Biochemist: The target is the FeS assembly SUF system protein from Bacteroidota: MTTQNTFLQVEEDIIKMLKTVYDPEIPVNIYDLGLIYDVDVQDNGKVLITMTLTAPNCPAADFIFEDVKMRVEAVKAVKECEIKLTFEPEWHRDMMSEEAKLELGFL

The starting nanobody, numbered sequentially, is: QLQLVETGGGLVKPGGSLRLSCVVSGFTVNYFLMAWVRQAPGKELEWVSSISRGGRRTYYEDSVKGRFTISTDNAKNTLYLQMSSLKPEDTAVYYCARGLGLPRLAALDHWGQGTQVTVSS

Modelled complex:
């Protein structure tokens, strides 16, 4: 089995886990909401997730980050998940998936 | 409606260069992961390169590293693929695609119609 195939399975499992995490105020998971800017799966089992929030002063930020860390670290091949918060670019509702836009009435 | 339109393909000799462009409308290129994917005659789709939201990171398939460069121009809402040192095995239809944040074929939700690149003497 090639290293490339292993990374594909880990990435699929990470997406699955990210789809289980929600902002408490928004009925769309954070992946479909467009909060995940980058997922860097490294050879040593470390995953660096670069993500944002819908607003800079989100009071649930720590809860969301802890939930992301916990769920991504539950993926078998993942030994450590580190989260980098960024607002560059700032989140915009246009970053949502088409399904999320439809569900929230932005289409 | 979302649209992705690739241009810049053509016939080029081995060792030559081409720049592919993908003009998008209906969304902002900088707000999504953007990718180039190719399909050679009789072959499966092959991911080539991706650029993450905001242009934060670029990714390349091993066979194109050092020869291809992905970039975006937010003012023109356009994705580019600069191809150099082209080889006959680079012959393919090249597609522009959009994704939500991971550089994977299965995570790409909107696709262009493709542009033909032919590398032949």
């Amino acid at each position: 089995m090639t290293t490339q195939n292993t990374f594909l399975q880990v990435e699929e499992d990470i997406i699955k886990m990210l789809k289980t995490v929600y902002d408490p105020e928004i009925p769309v998971n954070i992946y479909d909401l467009g909060l995940i800017y980058d997922v860097d799966v490294q050879d040593n089992g470390k995953v660096l997730i670069t993500m944002t929030l819908t607003a800079p002063n989100c009071p649930a930020a720590d809860f969301i980050f802890e939930d992301v860390k916990m769920r991504v670290e539950a993926v078998k091949a993942v030994k450590e998940c580190e989260i980098k918060l960024t607002f560059e670019p700032e989140w915009h509702r246009d970053m949502m998936s088409e399904e999320a836009k439809l569900e929230l009435g932005f289409l | 409606q979302l649209q992705l339109v690739e241009t810049g393909g053509g016939l080029v000799k081995p060792g030559g260069s081409l720049r592919l462009s993908c003009v998008v409308s209906g969304f902002t290129v900088n707000y999504f992961l953007m990718a180039w994917v190719r399909q050679a005659p009789g072959k499966e789709l092959e991911w080539v390169s991706s650029i993450s939201r905001g242009g934060r990171r670029t990714y390349y398939e091993d066979s194109v590293k050092g020869r291809f460069t992905i970039s975006t121009d937010n003012a023109k809402n356009t994705l580019y693929l600069q191809m150099s040192s082209l080889k006959p095995e680079d012959t393919a239809v090249y597609y522009c695609a959009r994704g939500l944040g991971l550089p994977r074929l299965a995570a790409l939700d909107h696709w262009g119609q493709g542009t033909q690149v032919t590398v032949s003497s």

Structural biologist: All structures and effects here are computed predictions, with no experiment to confirm them.

Biochemist: What does S52W/R104K do in the first round?

Structural biologist: Binder S52 grazes target Y37 and D38, while binder R104 rests on target L8 and forms a salt bridge with E11. The pair is computed to be strongly unfavorable. No reliable pose emerges, so contacts cannot explain the loss.

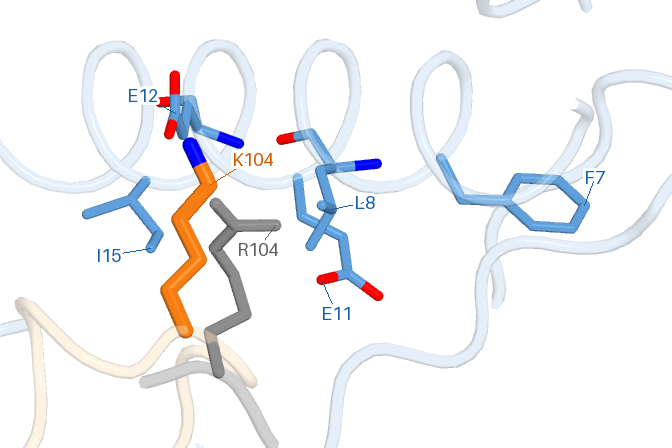
R104K overlaid on the parent's pose near target L8 and E11, with the old side chain gray, the new orange and target residues blue. The close-ups each come from a single predicted structure, whose polar contacts are dashed; some don't hold up in repeat predictions, and the text doesn't count them.

Biochemist: And R98K/R104F?

Structural biologist: These binder arginines pair with target E98 and E11, respectively. Replacing both is computed to be unfavorable. Lysine finds no steady partner, and phenylalanine lies against target E11 and I15. Losing either salt bridge could be responsible.

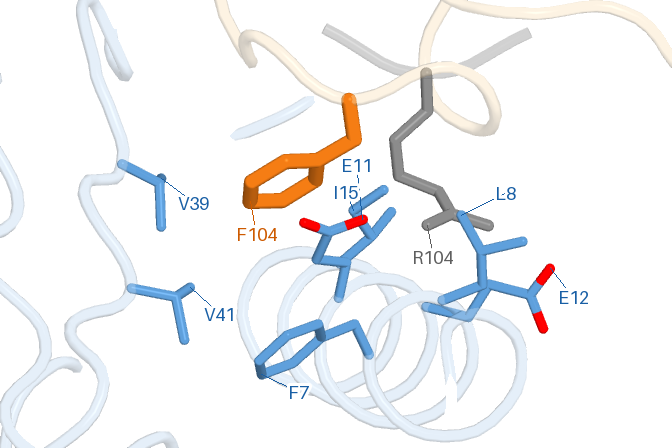
R104F beside target L8, E11 and I15.

Biochemist: What about Y31G in the binder's CDR1?

Structural biologist: That tyrosine sits against target H92, D94 and M95. Its removal is computed to be highly unfavorable, leaving no dependable pose. The ring probably anchors this loop.

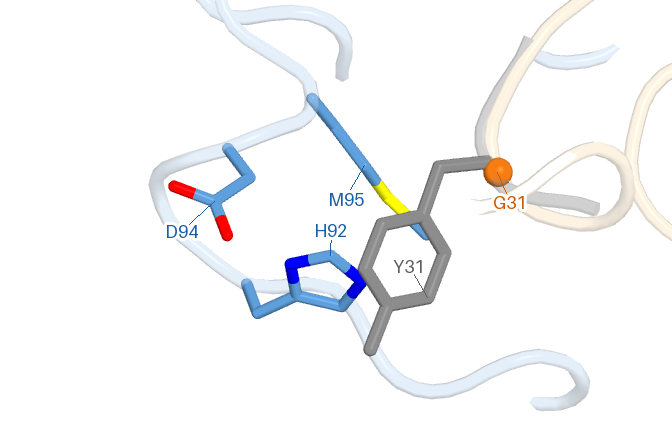
Binder Y31G with target H92, D94 and M95.

Biochemist: How does L102S in CDR3 fare?

Structural biologist: The leucine contacts target I15 and V39. Serine is computed to be favorable and enters the parent sequence. It only brushes target E11, I15 and Y31, but the binder's G101 backbone gains a hydrogen bond to target Y31. A small polar residue may let the loop settle better.

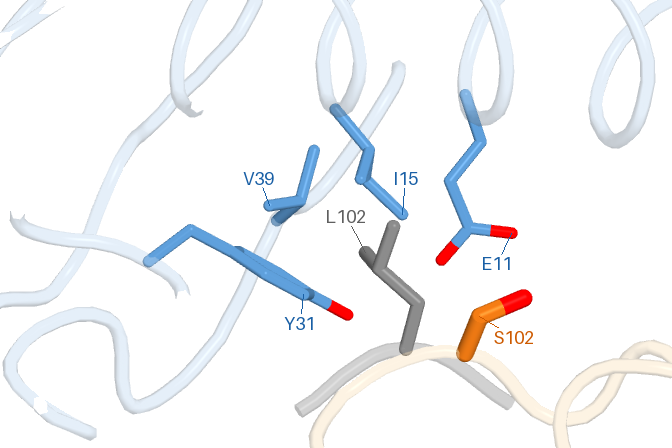
L102S among target E11, I15, Y31 and V39.

Biochemist: What happens with F32Q?

Structural biologist: Binder F32 leans on target M95, and the mutation is computed to be very unfavorable. Glutamine hydrogen-bonds to the target's D94 backbone, which apparently cannot replace nonpolar contact with methionine.

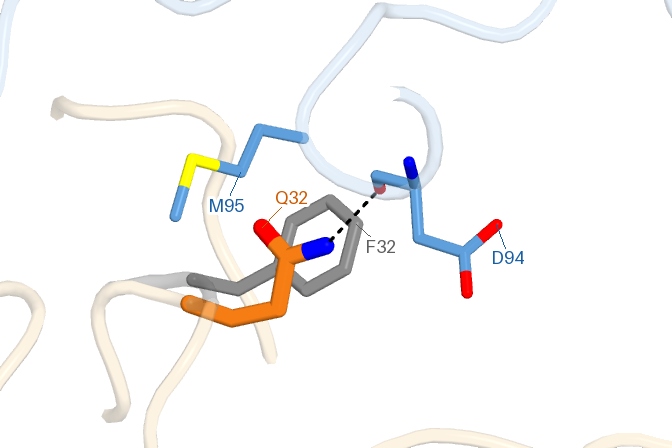
F32Q near target D94 and M95.

Biochemist: And L100V/R104Y?

Structural biologist: Binder L100 touches target Y31 and S97, while binder R104 now lies against target E12. Together the mutations are computed to be strongly unfavorable. Valine keeps leucine's partners, and tyrosine meets target L8. Losing positive charge beside an acidic helix may hurt, but neither mutation is tested alone.

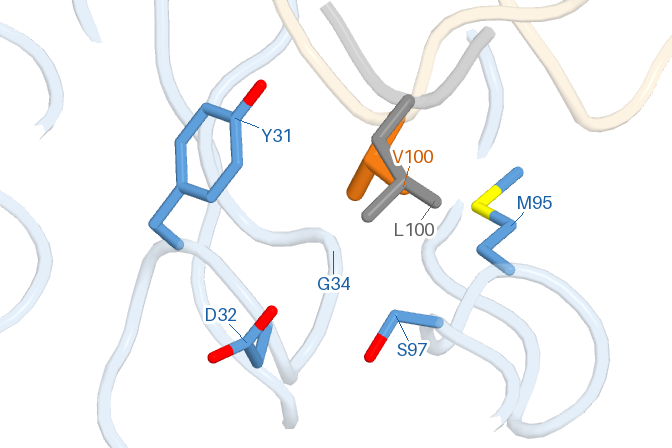
L100V with target Y31 and S97.

Biochemist: What does P103K do?

Structural biologist: This CDR3 proline scarcely reaches target L8 and E11. Lysine is computed to be favorable, joining L102S in the parent sequence. It forms a salt bridge and a backbone hydrogen bond with target E11. Proline has neither a charge nor a backbone NH, which plausibly explains the gain.

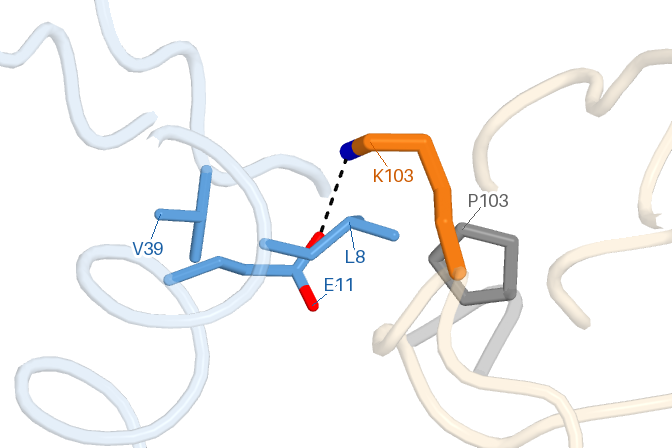
P103K beside target L8, E11 and V39.

Biochemist: How about G54W in CDR2?

Structural biologist: The glycine just skims target P89. Tryptophan is computed to be highly unfavorable, although it contacts target Y37, P89 and M95. Binder R56 loses its packing against target T86, so the bulk may displace the loop, or the turn may need glycine's flexibility.

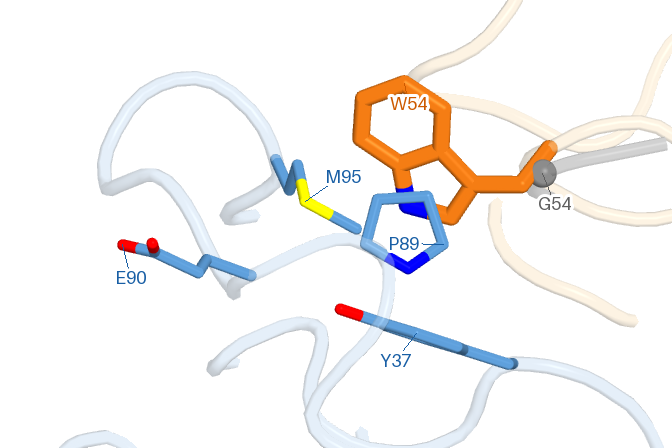
G54W among target Y37, P89 and M95.

Biochemist: And L100G?

Structural biologist: The leucine rests on target Y31 and S97, yet its removal is computed to be neutral, and the parent sequence stays. Glycine makes only glancing contact with target Y31 and I36, suggesting that leucine's packing adds little overall.

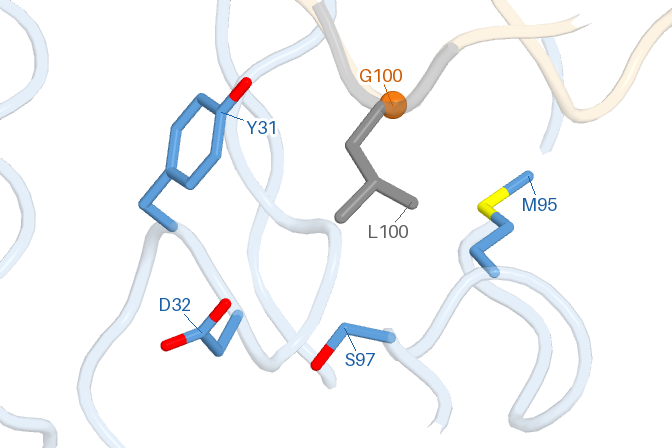
L100G near target Y31 and S97.

Biochemist: What comes of binder Y31K?

Structural biologist: The tyrosine lies across target H92, D94 and M95. Lysine is computed to be unfavorable. It reaches target P89 and M95, but a flexible chain probably covers this patch less well than a flat ring.

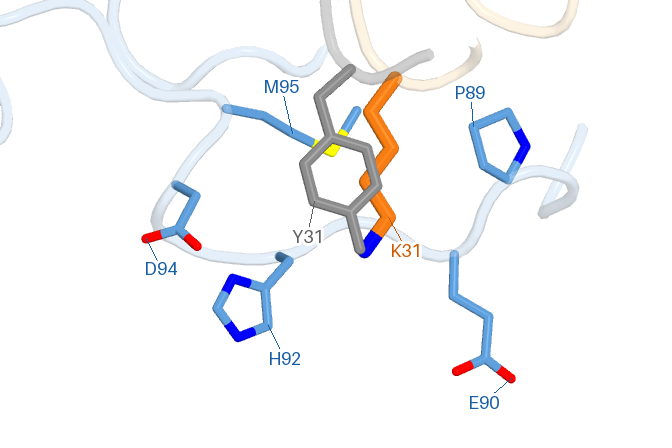
Binder Y31K with target P89, H92, D94 and M95.

Biochemist: And the round with K103N?

Structural biologist: Binder K103 holds target E11 through both charge and backbone. The swap is computed to be very unfavorable. Asparagine, shorter and uncharged, hardly touches E11, supporting the idea that those bonds matter.

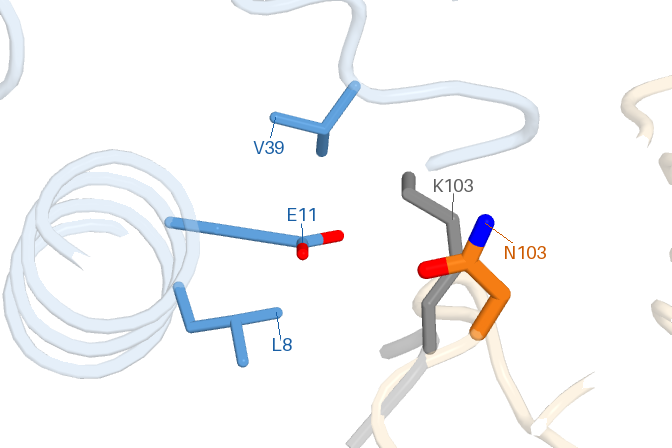
K103N beside target L8, E11 and V39.

Biochemist: What about R57G/S102Y?

Structural biologist: Binder R57 forms salt bridges with target D38 and D40, and binder S102 now hydrogen-bonds to target E11 and Y31. This combination is computed to be unfavorable. Glycine barely reaches target D38, while tyrosine trades serine's bonds for packing against target E12 and I15. Either change could carry the cost.

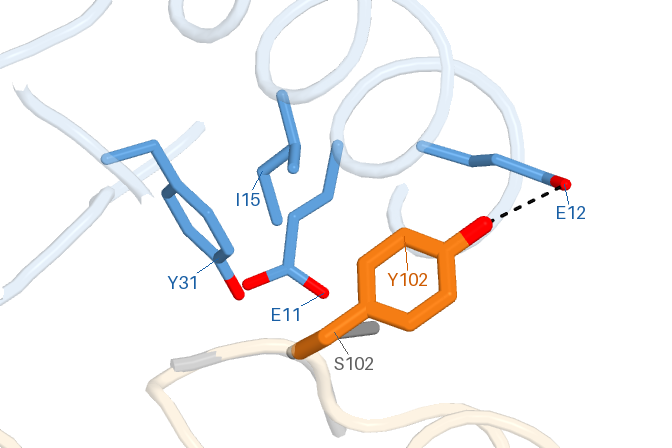
S102Y among target E11, E12, I15 and Y31.

Biochemist: How does R53A fare?

Structural biologist: This CDR2 arginine hydrogen-bonds to the target backbone at I36 and M95 and rests against Y37. Truncating it is computed to be strongly unfavorable. Alanine retains only the Y37 contact, so arginine's long reach to backbone carbonyls seems important.

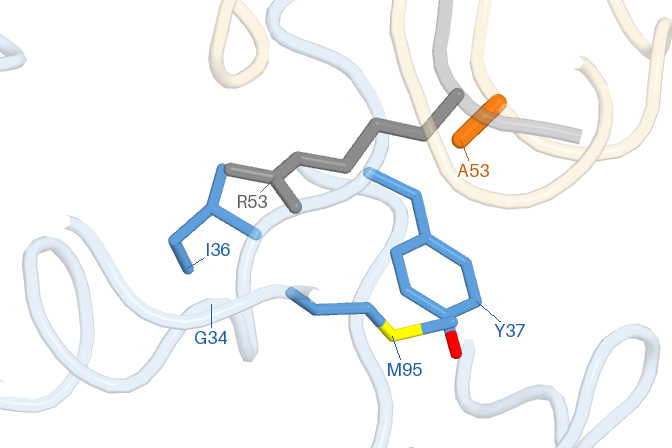
R53A with target I36, Y37 and M95.

Biochemist: And S102Y/K103N?

Structural biologist: Both original binder residues bond to target E11. The double mutation is computed to be highly unfavorable. Tyrosine lies against target I15 and V39, and asparagine has no lasting contact. K103N alone is already very costly, so tyrosine's share is unclear.

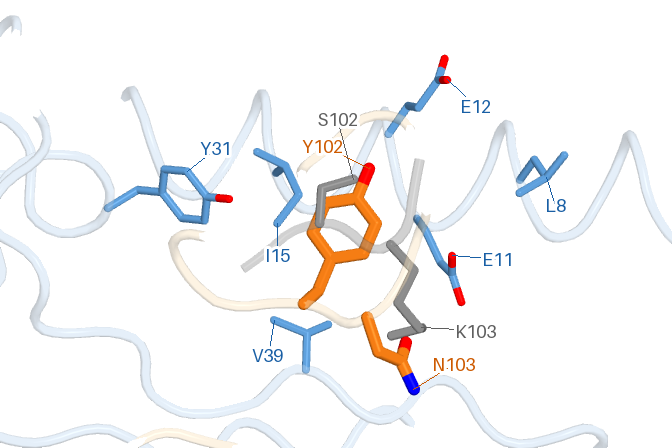
S102Y/K103N near target E11, I15 and V39.

Biochemist: What does R57K do?

Structural biologist: The arginine pairs with target D38 and D40. Lysine is computed to be neutral and is not carried forward. It keeps both salt bridges, so the two positive side chains appear interchangeable here.

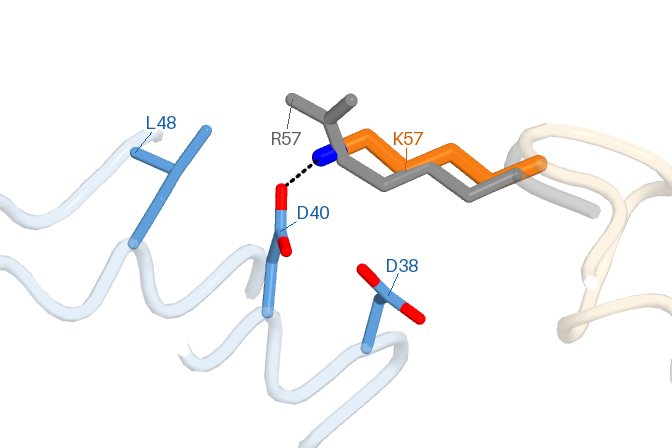
R57K beside target D38 and D40.

Biochemist: What about R57P/G101V?

Structural biologist: Binder R57 has those same salt bridges, and the binder's G101 backbone bonds to target Y31. The pair is computed to be favorable, and both enter the parent sequence. Proline gives up the bridges but touches target D38, which gains a hydrogen bond from binder S52. Valine nestles among target Y31, I36, D38 and V39. Filling that largely nonpolar patch or stiffening CDR2 may help, but the contributions cannot be separated.

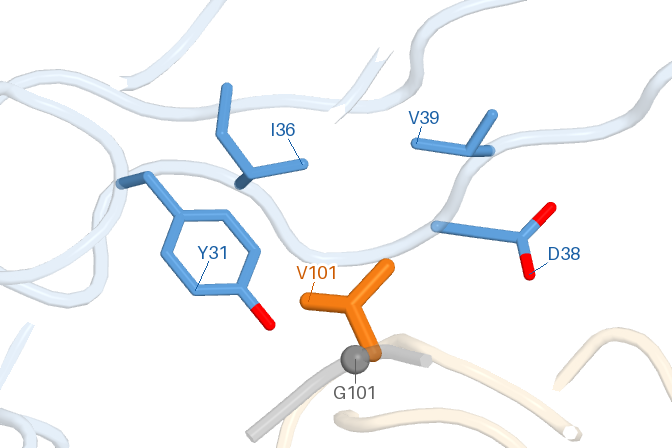
G101V among target Y31, I36, D38 and V39.

Biochemist: And binder Y31D?

Structural biologist: The tyrosine now covers target P89, H92, D94 and M95. Aspartate is computed to be very unfavorable. The pose changes, placing it against target S97 and E98, bonded to the E98 backbone but close to its negative charge. Loss of the ring is again a likely cause, perhaps worsened by repulsion.

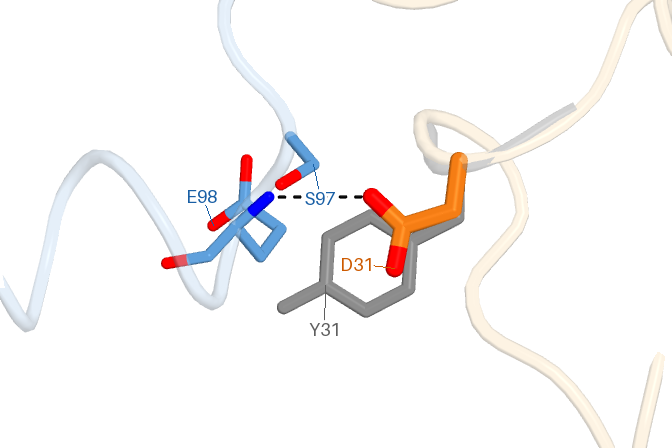
Binder Y31D near target S97 and E98, with the parent overlaid on the variant's pose.

Biochemist: How does R56E fare?

Structural biologist: Binder R56 sits near the like charge of target K84. Reversing the charge is computed to be neutral, so arginine stays. Glutamate only grazes K84, suggesting that charge matters little here.

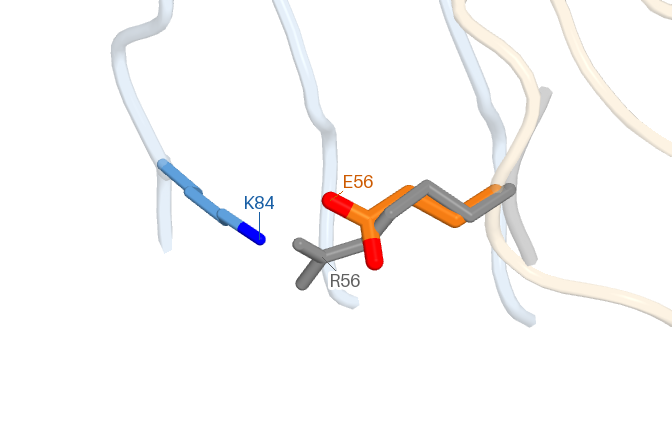
R56E beside target K84.

Biochemist: Which variant ranks highest overall?

Structural biologist: R57P/G101V/L102S/P103K is computed to be far more favorable than the start, with a confidently predicted interface. Its sequence is: QLQLVETGGGLVKPGGSLRLSCVVSGFTVNYFLMAWVRQAPGKELEWVSSISRGGRPTYYEDSVKGRFTISTDNAKNTLYLQMSSLKPEDTAVYYCARGLVSKRLAALDHWGQGTQVTVSS

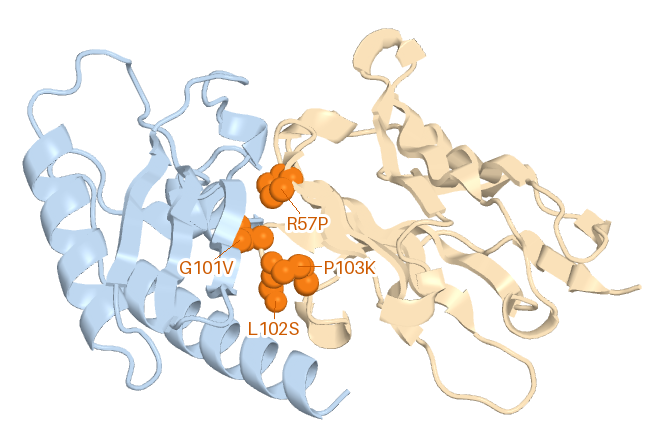
The whole final complex, with the target pale blue, the binder pale orange and side chains that differ from the start as orange spheres.

Biochemist: So what does this target want from a binder?

Structural biologist: The predictions favor aromatic rings at binder positions 31 and 32, especially tyrosine at 31 against the target's H92, D94 and M95. In CDR2 they favor arginine at 53 to reach the target backbone, while the hydroxyls of binder S52 and Y59 bond to target D38. In CDR3 they favor a small polar residue at 102 and lysine at 103, both facing target E11. Valine at binder 101 and proline at 57 are supported as a pair.

Binder positions 56, 57 and 100 tolerate some change. The predictions argue against removing the CDR1 rings, shortening binder R53 or K103, or putting a bulky residue at 54. Binder R104 is also best kept, although it is only ever replaced alongside another mutation.